User: The target is a nucleotidyltransferase domain-containing protein from Gammaproteobacteria.

Target sequence: MDTQLQQISQWLATQPDIRLAVGFGSVAEGTAKPDSDIDIAVRAEQPLDAERKMALIEGIASLAGRTVDLVDLARIGEPLRGEVLRGQRLFGSDEDWAEQMLRHIYDNEDFVPYVRRLLAERRERWLR

Starting antibody Fv: VH: QITLKESGPTLVKPTQTLTLTCTVSGFSVADRWIHWIRQPPGKALEWLGVIRTNGDKKYNAAFMSRLTITKDNSKNQVVLTMNNMDPVDTATYYCARSDYTSPEFDYWGQGTLVTVSS VL: DIQMTQSPSSLSASVGDRVTITCKASQDIGLFVAWYQQKPGKAPKLLIYDASERATGVPDRFSGSGYGTDFTFTISSLQPEDIATYFCQQTLQFPFTFGQGTKLEIK

Backbone model:
């Protein structure tokens, strides 16, 4: 994990309203140039209002030292959700991650057979 | 009115287990993070750990081998258990809450002094 | 763990004086510092968060500034009721850590 991404993860984990954080895009994939944006997605207890979103952006930017693109998982659709899910989960429960996978599936029927297998594996773990 | 209050024994012998209860009023422990912090006499505050709204815990690594934090939403209580007490663990123990979106401690209990001696 | 180092350890000043306390973090913590006031035998009270934001109900004679590793807490005009120990806390990451405190006395 990128050192800046690790510090961002640590800080977001102290934020009482943040349940899930995901790094995505070129920085999370290890293909970033030095001037690439930091792409972060979050799922908060409630959808972010403008004030809270800006506060999170400012906090992340202060740690990253470069431009931040912050995504609220409660407010987005496809194809952006699909891009986020290809990223790296920084923290969050399996349940919160699976919620995002379920939303992706319902919005993108082309992947139904693959996704049904993935959900069955996750459901089996949840039932324990 | 928002209050937190620590209760439990004030004198503990070395090697014994300390159990402290934080009872809150004016808000639900289901809705806010509750932290435990201690202050040895004349020394800096030490953060011990937190229990989150969903019941997940985070402990300070310095204490995590002997520290347990639990909660009971129906009683509006958070419980600290600390095993193998030593005289260096003599301190005032506080519970405190975080605000909705900020990790700072906006309300604290009055604290309880726990003395560990033979 | 992030160390927070305060100076001075103690300080004596007169009513009306401007008082400045500093806190240095062992690593870059952005603006993620809080300041507390603790009177003898009492729980700490939050005064400042995010380096410069006053908590609800805190008089505007209390202020904070700084970014990165160096942080300053200021009382613009000292009042008799400001006798206390003041300390900083980093809020960037777990474990939260605190400065050792500055004991403020009034002449």
């Amino acid at each position: 994990m990128d050192t800046q991404l690790q510090q961002i993860s640590q800080w977001l984990a102290t934020q009482p309203d943040i349940r899930l954080a995901v790094g995505f895009g070129s920085v999370a994939e290890g293909t970033a140039k030095p001037d690439s944006d930091i792409d972060i997605a979050v799922r908060a207890e409630q959808p972010l209002d403008a004030e809270r979103k800006m506060a999170l952006i400012e906090g992340i930017a202060s740690l990253a030292g470069r431009t931040v693109d912050l995504v609220d998982l409660a407010r987005i659709g496809e194809p952006l959700r699909g891009e986020v899910l290809r990223g790296q989960r920084l923290f969050g429960s399996d349940e919160d991650w699976a919620e995002q996978m379920l939303r992706h599936i319902y919005d993108n029927e082309d992947f139904v057979p693959y996704v049904r297998r993935l959900l069955a594996e996750r459901r089996e773990r949840w039932l324990r | 009115q928002i209050t937190l209050k620590e209760s439990g024994p004030t004198l503990v012998k070395p090697t014994q287990t300390l159990t402290l209860t934080c009872t809150v009023s004016g808000f639900s422990v289901a809705d806010r993070w509750i932290h435990w912090i201690r202050q040895p006499p004349g020394k800096a505050l030490e953060w011990l750990g937190v229990i989150r709204t969903n019941g997940d815990k985070k402990y300070n690594a310095a204490f995590m081998s002997r520290l347990t934090i639990t909660k009971d939403n129906s009683k509006n209580q958070v419980v600290l258990t600390m095993n193998n007490m030593d005289p260096v663990d003599t301190a005032t123990y506080y519970c405190a809450r975080s605000d909705y979106t900020s990790p700072e401690f906006d309300y604290w209990g009055q604290g309880t002094l726990v003395t560990v001696s033979s | 763990d992030i160390q927070m180092t305060q100076s001075p350890s103690s300080l004596s000043a007169s009513v009306g004086d401007r008082v400045t306390i500093t806190c240095k973090a062992s690593q870059d913590i952005g603006l993620f510092v809080a300041w507390y006031q603790q009177k003898p035998g009492k729980a700490p009270k939050l005064l400042i968060y995010d380096a410069s934001e006053r908590a609800t109900g805190v008089p505007d004679r209390f202020s904070g500034s700084g970014y990165g590793t160096d942080f300053t807490f200021t009382i613009s005009s000292l009042q008799p009721e400001d006798i206390a120990t003041y300390f900083c806390q980093q809020t960037l990451q777990f474990p939260f850590t605190f400065g050792q405190g500055t004991k403020l006395e009034i002449k």

Model: All structures and effects here come from comparing computational predictions, not from measurements.

User: Numbering each chain sequentially, what does VH T101V/S102K with VL F96Y do?

Model: It is predicted to destabilize the complex greatly. In the starting design, VH T101 rests against target D17 and R52, hydrogen bonding to the latter through its backbone. VH S102 grazes target P16, and VL F96 meets target T14. The mutant cannot be placed reliably, and no single change can be blamed.

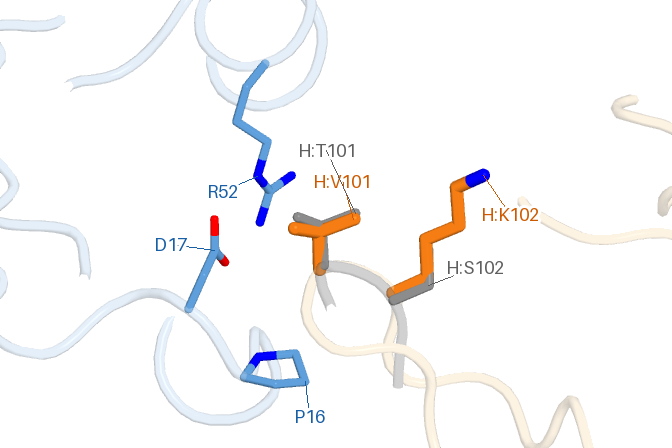
VH T101V/S102K near target P16, D17 and R52, with old side chains gray, new ones orange and target residues blue. Only one of the repeated predictions is pictured each time, with dashes for its possible hydrogen bonds; only those that persist from model to model count as bonds in the text.

User: What about VH P103A with VL F32K/L92F?

Model: This is a much poorer predicted binder. Originally VH P103 touches target T14, while VL F32 and L92 share a hydrophobic patch around target W11 and L63. A lysine there may be costly, but the changes come together and the new binding mode is uncertain.

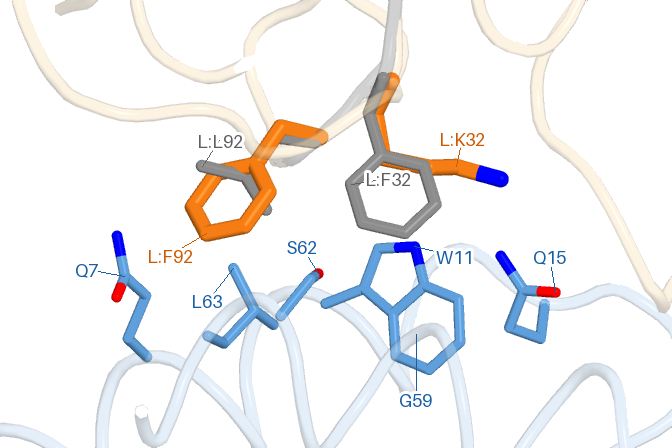
VL F32K/L92F overlaid on the earlier pose, with target Q7, W11, Q15, G59, S62 and L63.

User: And VL F32V alone?

Model: It brings a large predicted loss. The VL F32 ring lies against target W11, G59 and L63, and with valine no dependable arrangement emerges. Valine is also hydrophobic, so the patch probably needs the reach and flat face of a ring.

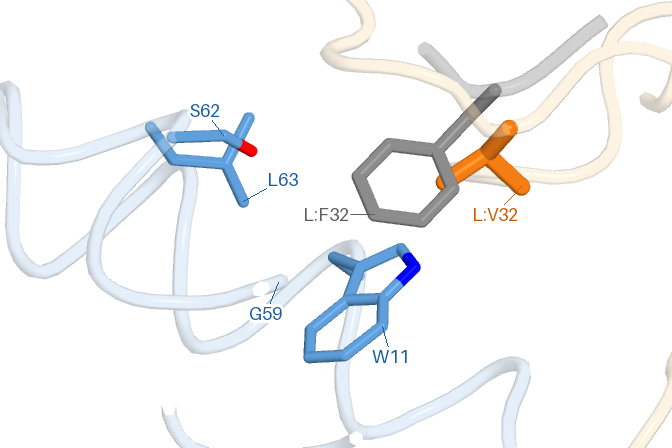
VL F32V overlaid on the earlier pose, with target W11, G59, S62 and L63.

User: How does VH D99V with VL F94H fare?

Model: The pair is predicted to be severely damaging. VH D99 only brushes target P16, whereas VL F94 presses on target T14. The more polar histidine might cover that threonine poorly, though the mutant's placement is unresolved and neither change is isolated.

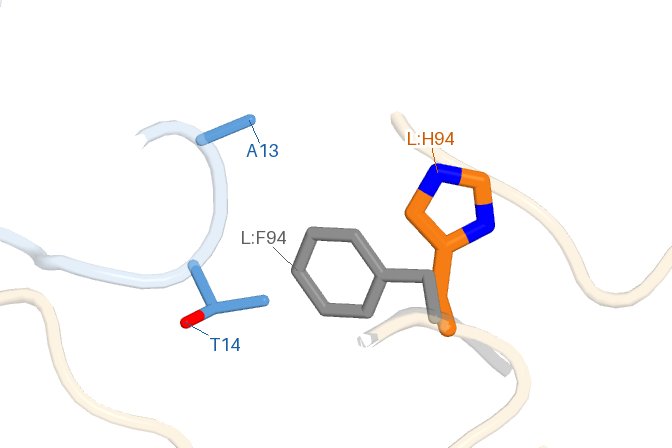
VL F94H overlaid on the earlier pose, with target A13 and T14.

User: What happens with VH W33F?

Model: It is a poorer predicted binder. The tryptophan spans target T14, Q15 and P16, where a helix gives way to a loop. The smaller phenylalanine plausibly covers less of this stretch, although its own contacts cannot be assigned.

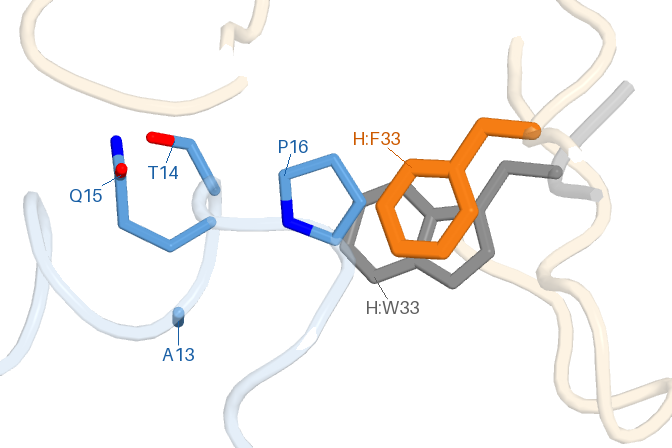
VH W33F beside target A13, T14, Q15 and P16.

User: And VL G30E?

Model: The predicted loss is large. VL G30 has no consistent contact with the target, and the mutant has no trustworthy placement, so contacts do not explain it. The loop may need glycine's flexibility or small size.

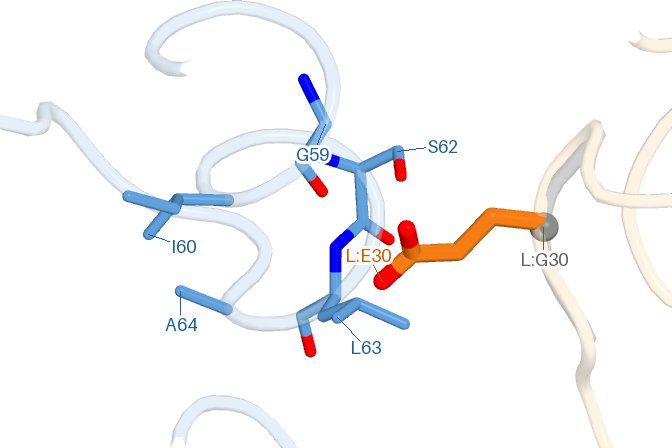
VL G30E overlaid on the earlier pose, with target G59, I60, S62, L63 and A64.

User: What does VH S98A with VL F94Q do?

Model: It is predicted to destabilize the complex strongly. VH S98 scarcely reaches target P16, while VL F94 holds a ring against target T14. Losing that ring is a plausible cause, but the new geometry is uncertain and the alanine could contribute.

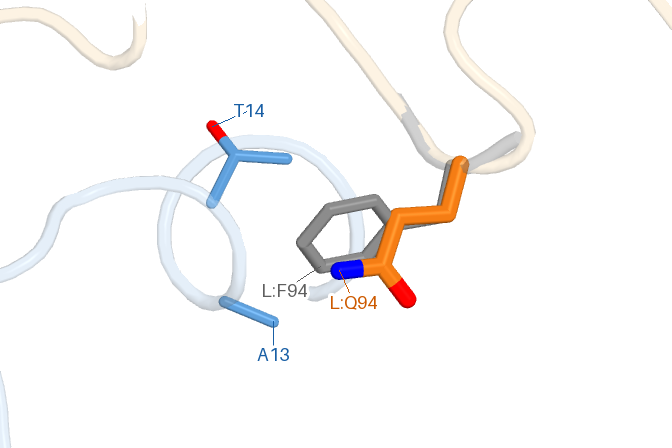
VL F94Q overlaid on the earlier pose, with target A13 and T14.

User: How about VH S102F with VL L92V?

Model: This mutant is a far poorer predicted binder, so the start remains the best design so far. VL L92 reaches target Q7, W11 and L63, and VH S102 skims target P16. Valine may fall short, or phenylalanine may crowd the loop; without a clear binding mode, both remain possible.

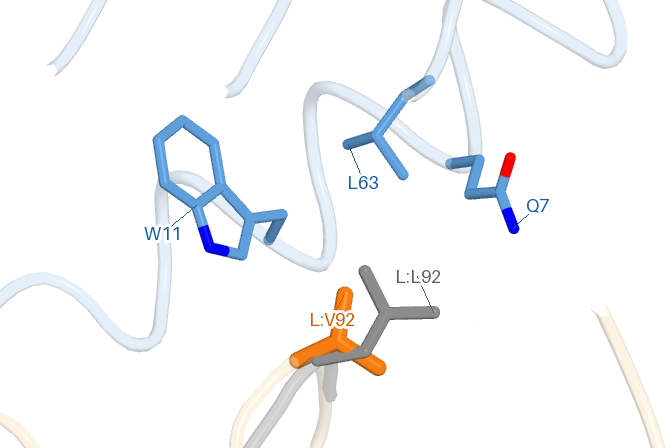
VL L92V overlaid on the earlier pose, with target Q7, W11 and L63.

User: And VH P103S?

Model: It gives a large predicted gain and becomes the best design so far. Serine sits against target T14 just as proline does, and elsewhere VL L31 now meets target S62. The local contact does not explain the gain. Releasing proline's backbone constraint may let CDR-H3, and with it the whole Fv, settle better.

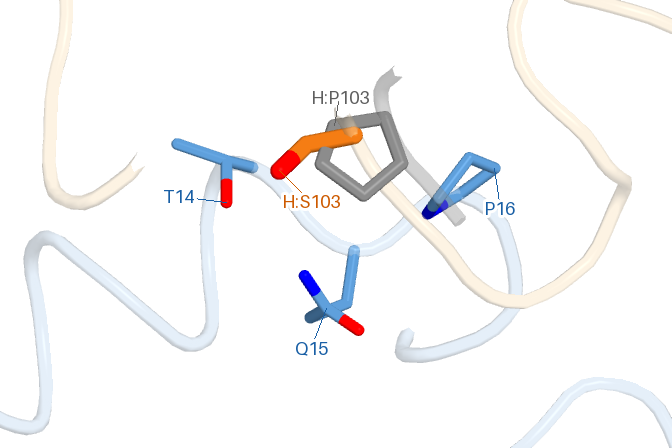
VH P103S beside target T14, Q15 and P16.

User: On that background, what does VL L31I/E53K do?

Model: It is predicted to stabilize the complex, and both changes carry forward. VL I31 keeps the contact with target S62, adds a hydrogen bond to it from its own backbone, and reaches target E58. VL E53 has no regular partner, but the lysine forms a salt bridge with target E58. Matching that charge probably helps, though the isoleucine may share the credit.

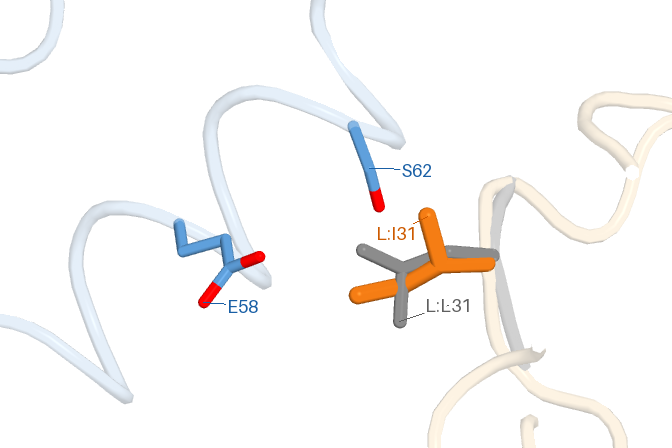
VL L31I beside target E58 and S62.

User: What about VH S98G/D99T/D106H?

Model: Together they are predicted to be advantageous, and all join the best design so far. VH G98 gives up a faint contact with target P16, VH T99 retains one, and VH position 106 has no lasting target contact before or after. Nearby, VH S103 trades packing against target T14 for a hydrogen bond to that residue's backbone. This suggests an indirect effect through the shape of CDR-H3, which cannot be assigned to one change.

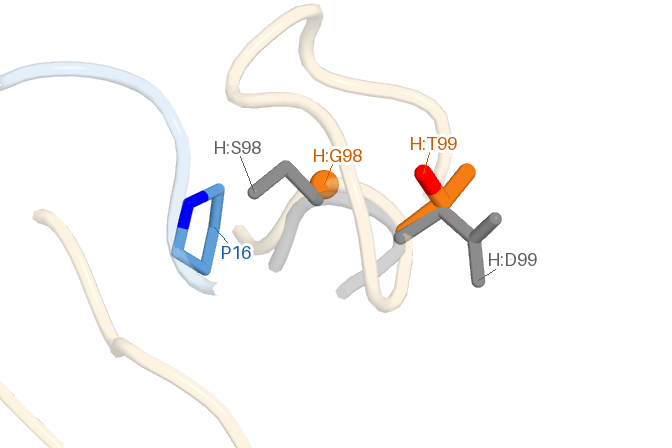
VH S98G/D99T beside target P16.

User: How does VL Q93T compare?

Model: It is predicted to be tolerated, with essentially no difference, and is not kept. Threonine leans on target Q10 as glutamine does, so this contact seems not to need the long amide side chain.

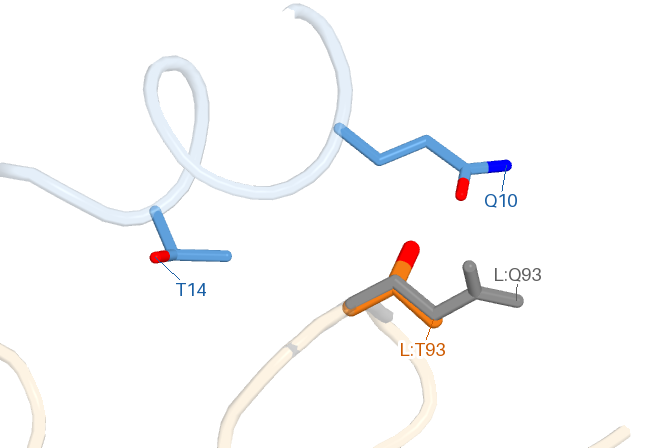
VL Q93T beside target Q10 and T14.

User: And VH W33M with VL F32H/F96Q?

Model: The combination is predicted to be damaging. VH M33 holds target P16 but loses T14 and Q15, and VL Q96 also lets go of target T14. VL H32 preserves the ring's packing and adds hydrogen bonds to target W11, S62 and the G59 backbone. VH R52 gains hydrogen bonds to the backbone of target A13 and Q15, while VL D50 comes close to the like-charged target E58. Lost packing and charge repulsion may outweigh the added bonds.

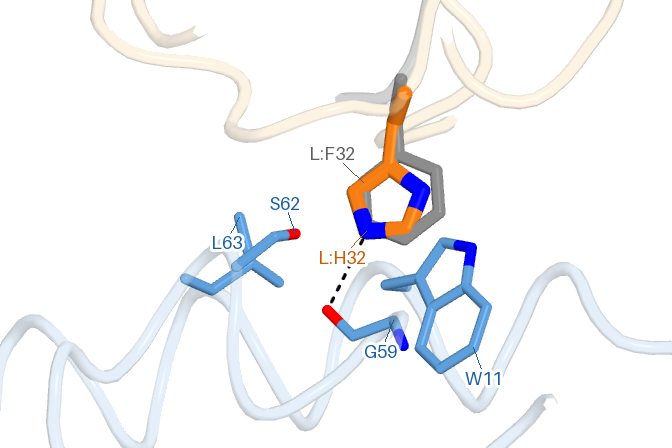
VL F32H beside target W11, G59, S62 and L63.

User: What comes of VH W33R/R52F with VL F94L?

Model: The result is a predicted loss. VH R33 keeps only target P16, VH F52 loses a glancing contact with target A13, and VL L94 no longer holds target T14. The hydrogen bond from VH S103 disappears too. Uncovering target T14 is a likely cause, spread across several changes.

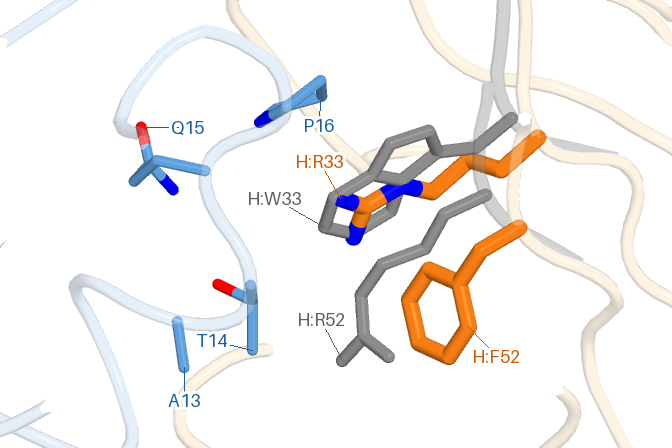
VH W33R/R52F beside target A13, T14, Q15 and P16.

User: What about VL F94W?

Model: Predicted binding is about the same, and phenylalanine stays. Tryptophan maintains the contact with target T14. A large aromatic ring seems to suit this position, although histidine, glutamine and leucine appear only alongside other changes.

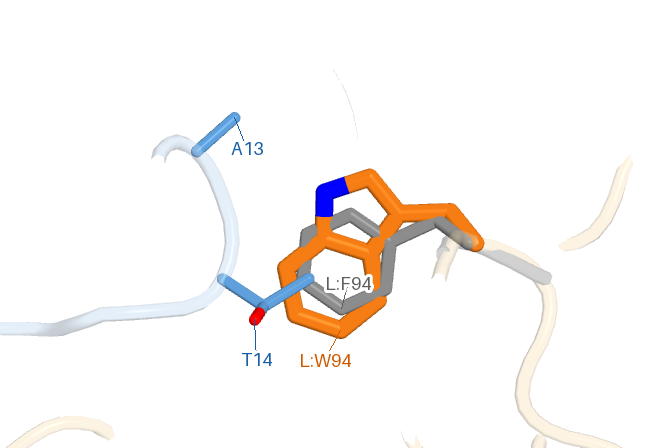
VL F94W beside target A13 and T14.

User: And VL Q93S?

Model: It is predicted to be neutral, leaving the best design so far unchanged. Even serine reaches target Q10, which again suggests that side-chain length matters little here.

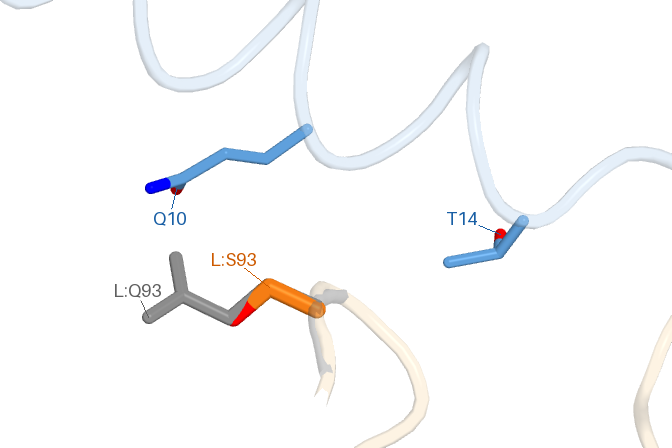
VL Q93S beside target Q10 and T14.

User: Which design is best overall?

Model: The one carrying VH S98G/D99T/P103S/D106H and VL L31I/E53K. It is a far better predicted binder than the start, with a confidently modelled interface.

Its sequence: VH: QITLKESGPTLVKPTQTLTLTCTVSGFSVADRWIHWIRQPPGKALEWLGVIRTNGDKKYNAAFMSRLTITKDNSKNQVVLTMNNMDPVDTATYYCARGTYTSSEFHYWGQGTLVTVSS VL: DIQMTQSPSSLSASVGDRVTITCKASQDIGIFVAWYQQKPGKAPKLLIYDASKRATGVPDRFSGSGYGTDFTFTISSLQPEDIATYFCQQTLQFPFTFGQGTKLEIK

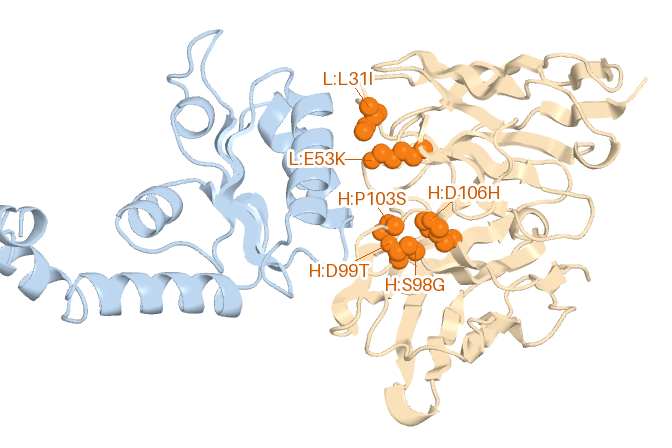
The whole final complex, with the target pale blue, the binder pale orange and side chains that differ from the start as orange spheres.

User: What does this target want from a binder?

Model: The predictions favor broad, mostly aromatic packing on neighboring surfaces. Along target T14 to P16, that means tryptophan at VH 33, phenylalanine or tryptophan at VL 94 and, less certainly, phenylalanine at VL 96. Around target W11 and L63, it means a ring at VL 32 alongside VL L92.

They also favor polar contacts around this packing: VL K53 with target E58, the VH T101 backbone with target R52, and VL Y67 with the backbone of target S62, a residue that VL I31 also touches. In CDR-H3 they prefer serine to proline at VH 103, where it can bond to the target T14 backbone. VL 93 accepts glutamine, threonine or serine.

The predictions argue against shrinking VH W33 or VL F32, placing glutamate at VL 30, and giving up the packing around target T14, even in exchange for extra hydrogen bonds.